# A helical minibinder against a DUF721 domain protein

A phenylalanine lies amid a helical stretch of leucine, isoleucine and alanine side chains on the target, a DUF721 domain-containing protein from a Cytophagales bacterium. A 70-residue minibinder meets this greasy surface mainly with its first two helices.

Target sequence: MAFGRNSKPTYRKSVAVTAGDAIAELLKLYQLEGKFNETFVVANWEKIMGKTISSRTEKIFFKDKLMFLKLSSSPLKKDMMLSKQTIIDLINKEAGAKVVEDVVFL

Starting binder: SNMSEIIEELLIKILIIFKQLKKLDEDKEEIIKAFVKSVKENKDDPEAVVTILKSFVDFLEDIREKEKKQ

Structure prediction before any mutation:
Amino acid sequence: MAFGRNSKPTYRKSVAVTAGDAIAELLKLYQLEGKFNETFVVANWEKIMGKTISSRTEKIFFKDKLMFLKLSSSPLKKDMMLSKQTIIDLINKEAGAKVVEDVVFL
Amino acid sequence: SNMSEIIEELLIKILIIFKQLKKLDEDKEEIIKAFVKSVKENKDDPEAVVTILKSFVDFLEDIREKEKKQ
């Protein structure tokens, strides 16, 4: 006859913590991962979307994983609306996180 | 509150500068880990955290500036 067993954690000594890992712990502690991701998308907008889109972008801001995007070109706006999901996937891939769930064209 | 906003701004700045650095030797990595440990140890004292984070930014900015000269 055996009683139920308690598993005890013994060791967590398999991977050295990098400076990057340590800084990421701070972002999690202060719940800033989302704000950083949004800042990254804005700071790298031209790199992500290219010059044609970036030069015609008047405003970008975020609310609750919605990205609000104002463009100076109506034909570009229509093209991007038709490709909305591809654009969302590209932004999230480049950010390495699900930053954007939907885009609202202003 | 003012302290909470300052802490958030400093942390985001730290990560941005850190991602701009090209190389870190072992000594600088250990100093960065020590800054992180100090912030965690003082998390309940916002003034202490701000002081530590300002020093952390200064340290990273110095590394970045030295990389630009070479």

All structures are computed, and the effect of each mutation is inferred from those predictions rather than measured. Each candidate is built on the template, the best design so far, and compared with it. Mutations are always in the binder.

## The leucine-rich patch and its charged rim

The first candidate carries E8→Q and L11→M, and its predicted affinity is about the same as the template's. Binder Q8 still rests on target L32 but, being neutral, loses the salt bridge to target K35. Binder M11 keeps target L26 and L32 while trading Y30 for L27, so a flexible hydrophobic chain seems to fit here too. The template is unchanged.

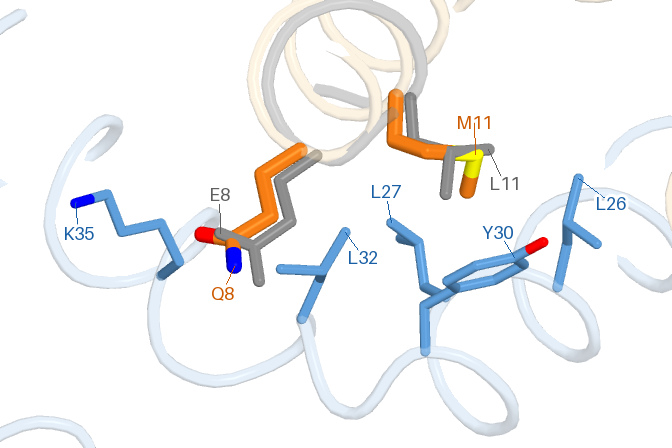
L11→M and E8→Q near target L26, L27, Y30, L32 and K35, with old side chains gray, new ones orange and target residues blue. Throughout, dashed lines are the polar contacts of just the one model drawn; some don't hold up in repeat predictions, and the text doesn't count them.

Swap in K40→D and V49→L, and the binder is predicted to end up weaker. In the template, binder K40 pairs with target E25 and lies against L26, while binder V49 only grazes target Y30. The candidate cannot be placed reliably and is dropped. Aspartate may repel target E25, though the larger leucine could also be responsible.

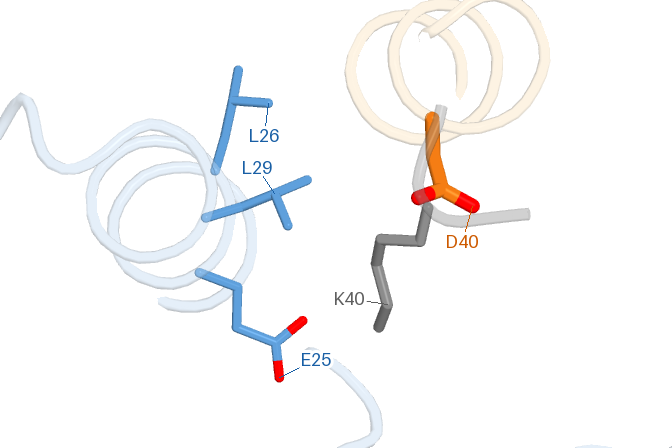
K40→D beside target E25, L26 and L29.

If I14→T and E29→T are made, the binder is expected to bind equally well. Binder T14 sits against target I23, which the isoleucine only brushed. Binder T29 gives up the glutamate's hydrogen bond to the backbone of target A19 and most of its packing there, and binder K33 shifts its packing from target T18 to V17. These changes may cancel, and neither mutation is kept.

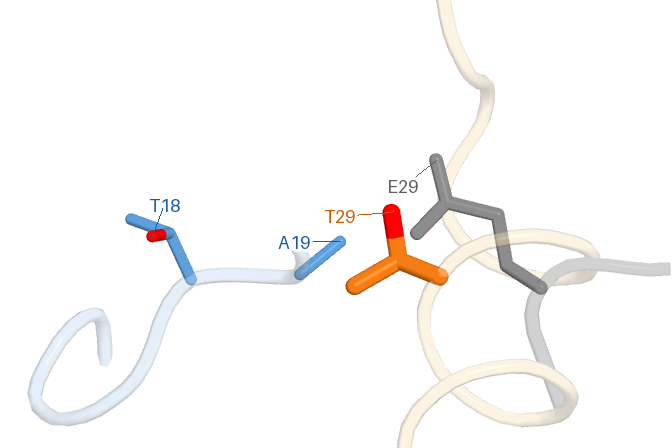
E29→T beside target T18 and A19.

V39→L yields a binder predicted to grip the target less firmly. Binder V39, on helix 2, packs against target L26, but the leucine version has no dependable pose. Both residues are hydrophobic, which suggests that the extra length or different branching fits poorly. Valine stays.

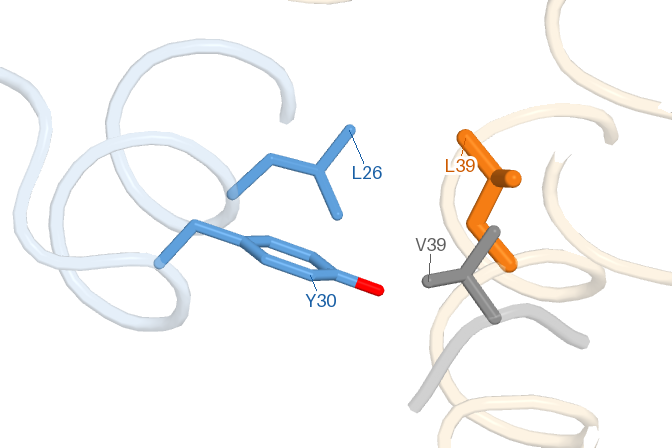
V39→L near target L26 and Y30.

With I7→E and L11→P, predicted affinity is far lower than the template's. Binder I7 covers target Y30, and binder L11 nestles among target L26, Y30 and L32; the candidate's own placement is uncertain. A charge against this hydrophobic patch and a proline that interrupts helix 1's backbone hydrogen bonds are both plausible causes. The pair is discarded.

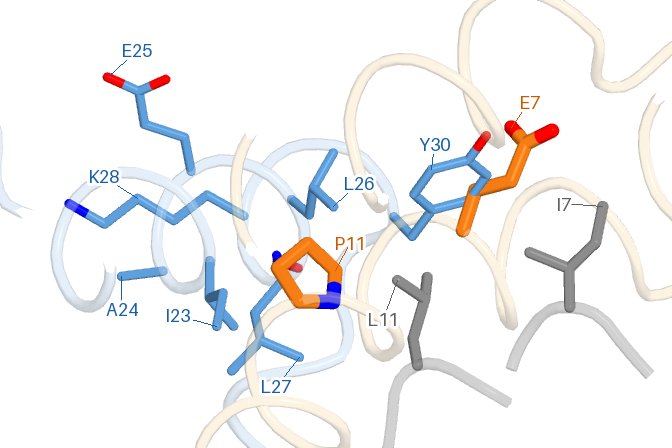
L11→P and I7→E, laid onto the template's pose, near target I23, L26, L27 and Y30.

## Around target I23 and L26

Swap in I32→V, and the modelled binder holds on much like the template. Although one carbon smaller, binder V32 reaches target A19 and I23 just as the isoleucine does. Either branched side chain apparently covers this spot, and the template retains I32.

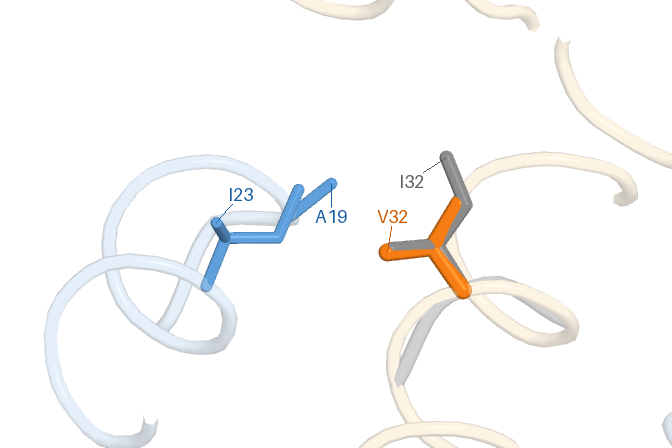
I32→V beside target A19 and I23, with the old binder laid onto the new pose.

If I12→V and K40→A are made, binding should be about as good, by the prediction. Binder I12 only skims target K35, whereas V12 contacts target F36 and T39. Binder A40 loses the salt bridge to target E25 and merely brushes L26 and L29. The bridge thus looks dispensable, at least alongside V12, and its loss alone may not explain the K40→D candidate. The template stands.

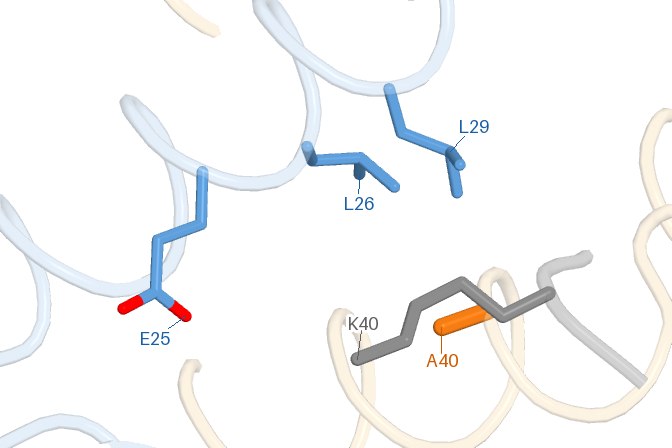
K40→A near target E25, L26 and L29.

I14→W with K43→P gives a binder with a looser computed grip. In the template, binder I14 has only glancing contact with target I23, as does the binder's loop residue K43 with target Y30. No trustworthy pose emerges for the candidate. Tryptophan may crowd the interface, or proline may distort the loop, and both are left behind.

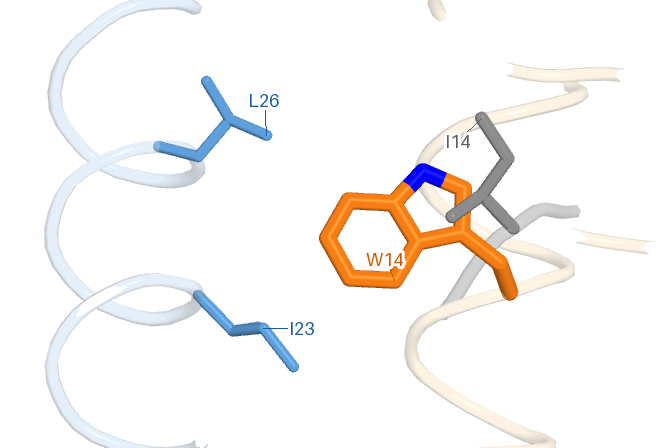
I14→W near target I23 and L26.

## Helix 1 and the surface from target G20 to F36

For K19→Y with K33→G, predicted affinity seems level with the template's. Binder Y19 keeps the lysine's contact with target F36 and adds F40, a natural setting for an aromatic ring. Binder G33 has no lasting contact, giving up the hydrogen bond to the backbone of target V17 and the packing on T18. A gain may be masking a loss, and neither mutation is carried forward.

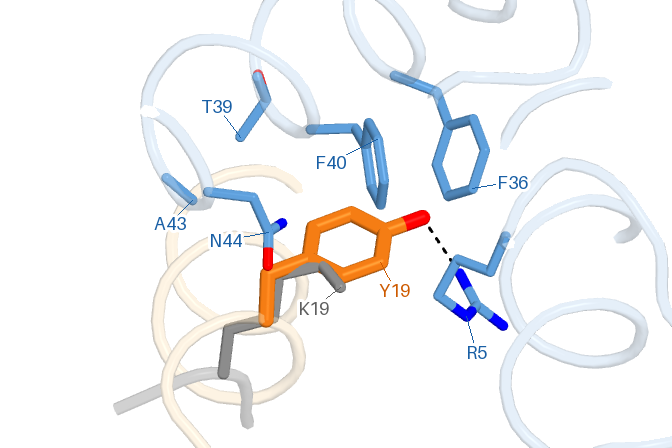
K19→Y near target F36, T39 and F40.

Swap in I12→F and F18→Y, and the result is a stronger binder in the prediction. Binder F12 lies against target F36, where the isoleucine only grazed K35. Binder Y18 preserves the ring's contacts with target A19, G20 and I23 and adds a hydrogen bond to the G20 backbone, which is accessible because glycine has no side chain.

Elsewhere, binder E8 gains packing on target K35, binder L15 loses it on target L27, and binder E29 loses it on target A19. Aromatic packing, the hydrogen bond or both could explain the gain. This candidate becomes the template.

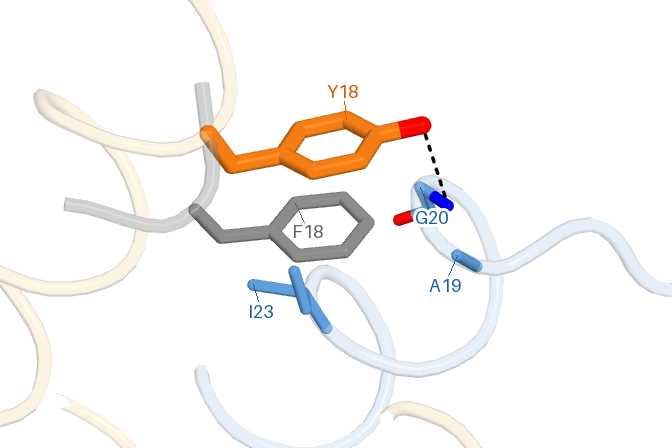
F18→Y beside target A19, G20 and I23.

If L11→W is made, the binder is predicted to bind far worse. In this template, binder L11 sits against target L26 and Y30; with tryptophan, there is no reliable pose. Since methionine was tolerated earlier, the likely problem is the bulk of a rigid double ring. Leucine stays.

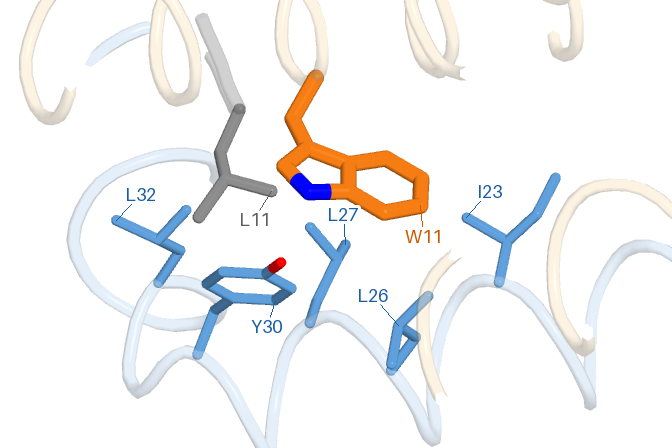
L11→W among target I23, L26, L27, Y30 and L32.

L15→M with I16→V produces a binder expected to grip more firmly. Binder M15 retains the leucine's contacts with target I23 and F36 and also reaches A24 and L27, as a longer, flexible chain can. Binder V16 settles against target F36, which the isoleucine hardly reached. Either may contribute, and both enter the template.

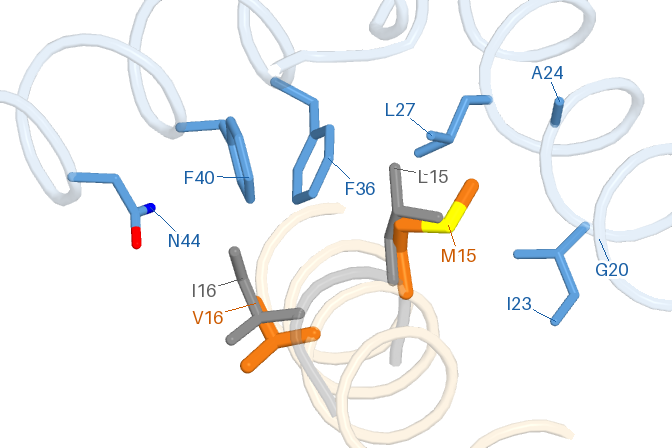
L15→M and I16→V near target I23, A24, L27 and F36.

The V16→N candidate has a higher predicted affinity than this new template. Binder N16 lies against target F36 just as the valine does, with no new hydrogen bond to the target, so the contacts do not explain the gain. A polar side chain is evidently acceptable here, and N16 joins the template.

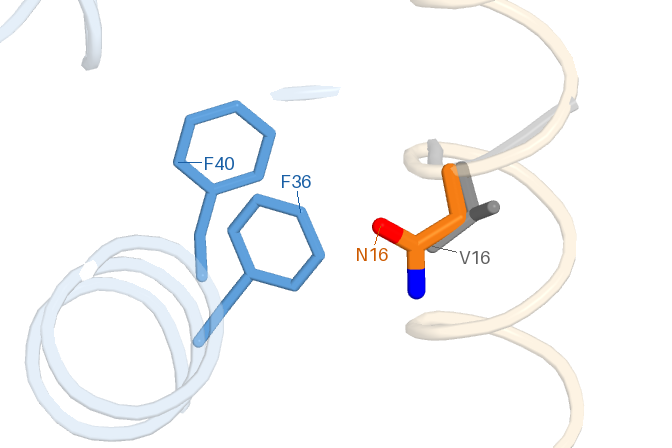
V16→N near target F36 and F40.

## Helix 2 and the ends of the contact surface

Swap in K33→F, and computed binding stays about where it is. Binder K33 hydrogen-bonds to the backbone of target V17 and rests on T18. The phenylalanine cannot make that bond but spreads over target V17, T18, A19 and A22. Broader packing may offset the lost polar contact, and the template keeps its lysine.

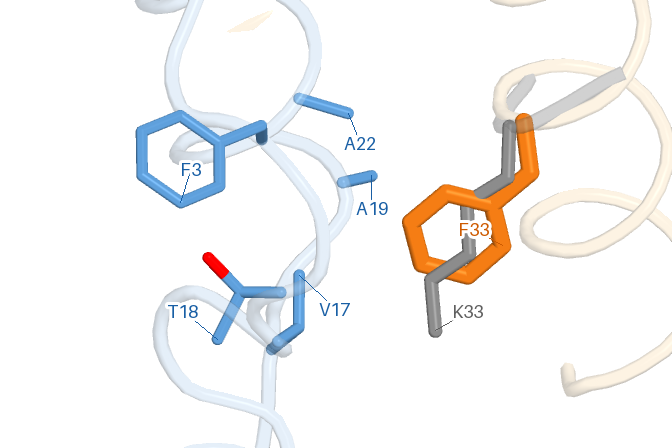
K33→F near target V17, T18, A19 and A22.

If V36→A is made, the binder is predicted to do equally well. Binder V36 touches target A22, I23 and L26, and the smaller alanine loses only I23. Other binder residues already cover that isoleucine, which may be why the loss goes unnoticed. The template is unchanged.

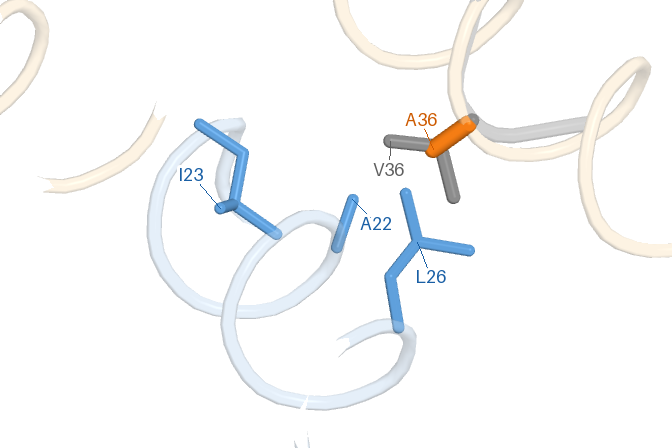
V36→A beside target A22, I23 and L26.

F12→P yields a far weaker predicted grip. In the current template, binder F12 lies among target L27, L32, K35 and F36, while proline keeps only L32 and F36. Binder E8 also loses its packing and salt bridge with target K35, and binder K19 its hydrogen bond to the backbone of target A95.

New contacts from binder L11, K33 and K40, to target L32, A19 and E25 respectively, do not compensate. Losing the ring and disturbing helix 1 probably both matter, and F12 stays.

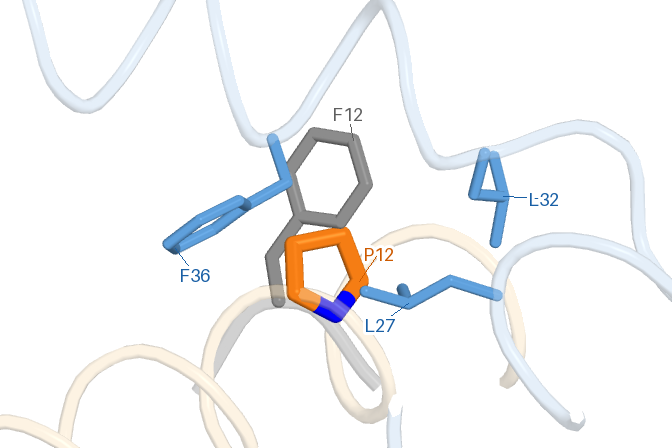
F12→P near target L27, L32 and F36, with the old binder laid onto the new pose.

With I7→L and E29→H, predicted affinity appears to match the template's. Binder L7 covers target Y30 as the isoleucine does. Binder H29 rests on target A19, whereas the glutamate now only brushes T18 and A19, and binder K40 gains packing on target E25. These look like minor adjustments at the margins, and neither mutation is adopted.

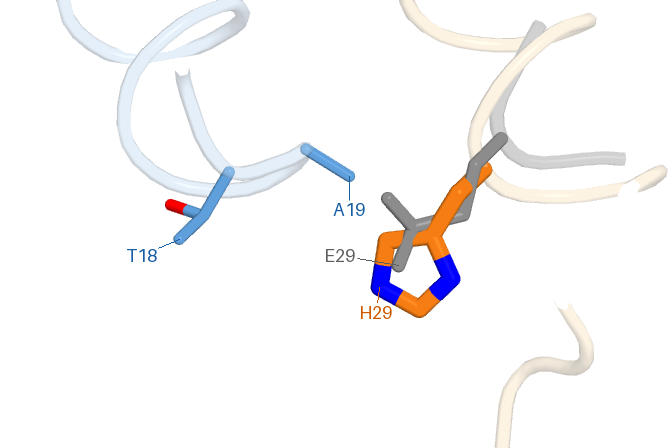
E29→H beside target T18 and A19.

Swap in E29→T and V36→A, and the binder is expected to bind just like the template. Binder T29 skims target A19 and loses the glutamate's faint contact with T18. Binder A36 again keeps target A22 and L26 without I23, and binder K33 gains packing on target V17. Both positions seem to tolerate shorter side chains, and the template stands.

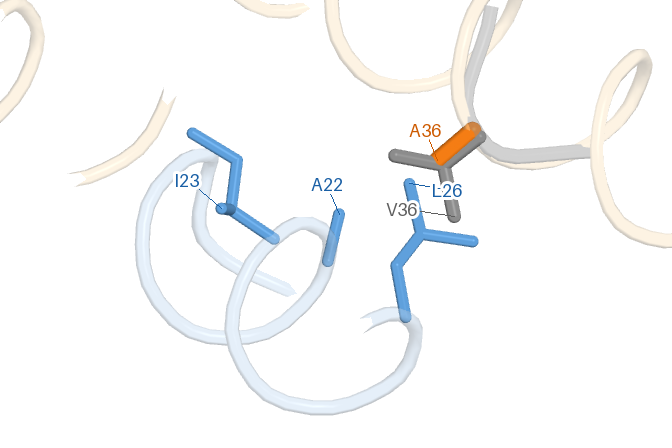
V36→A near target A22, I23 and L26.

## The whole interface

The best design is the template established by V16→N, which differs from the start by I12→F, L15→M, I16→N and F18→Y. It is predicted to bind far better than the starting binder, and its interface is modelled with confidence.

Final binder: SNMSEIIEELLFKIMNIYKQLKKLDEDKEEIIKAFVKSVKENKDDPEAVVTILKSFVDFLEDIREKEKKQ

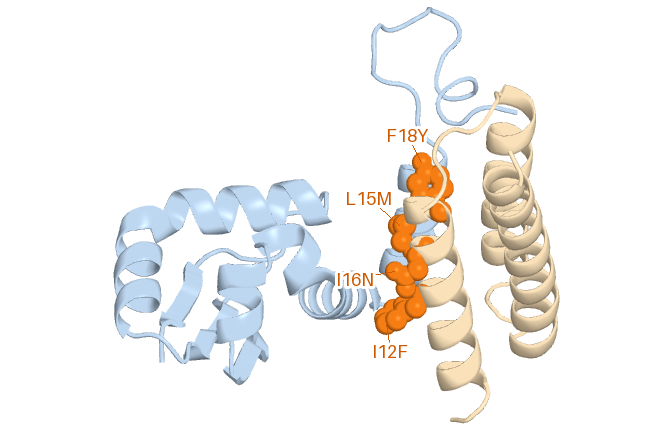
The final complex, with the target pale blue, the binder pale orange and side chains that differ from the start as orange spheres.

The predictions favor a binder whose helix 1 covers the target's hydrophobic surface with well-sized side chains. Binder position 11 suits leucine or methionine against target L26, and position 7 isoleucine or leucine against target Y30. The favored design puts binder F12 and M15 against target L27 and F36, and binder Y18 over target A19 and I23, hydrogen-bonded to the G20 backbone. These mutations arrived in pairs, so their individual shares are uncertain. Binder position 16 prefers asparagine to valine, for reasons that remain unclear.

On the binder's helix 2, modest hydrophobic residues suffice against target I23 and L26: isoleucine or valine at 32, valine or alanine at 36, and valine at 39. Binder positions 29 and 33 accept varied chemistry, and candidates lacking either starting salt bridge hold their predicted affinity.

The predictions argue against tryptophan at binder position 11, leucine at 39 and proline at 12. They also disfavor I7→E with L11→P, K40→D with V49→L, and I14→W with K43→P, although the blame within each pair is unresolved.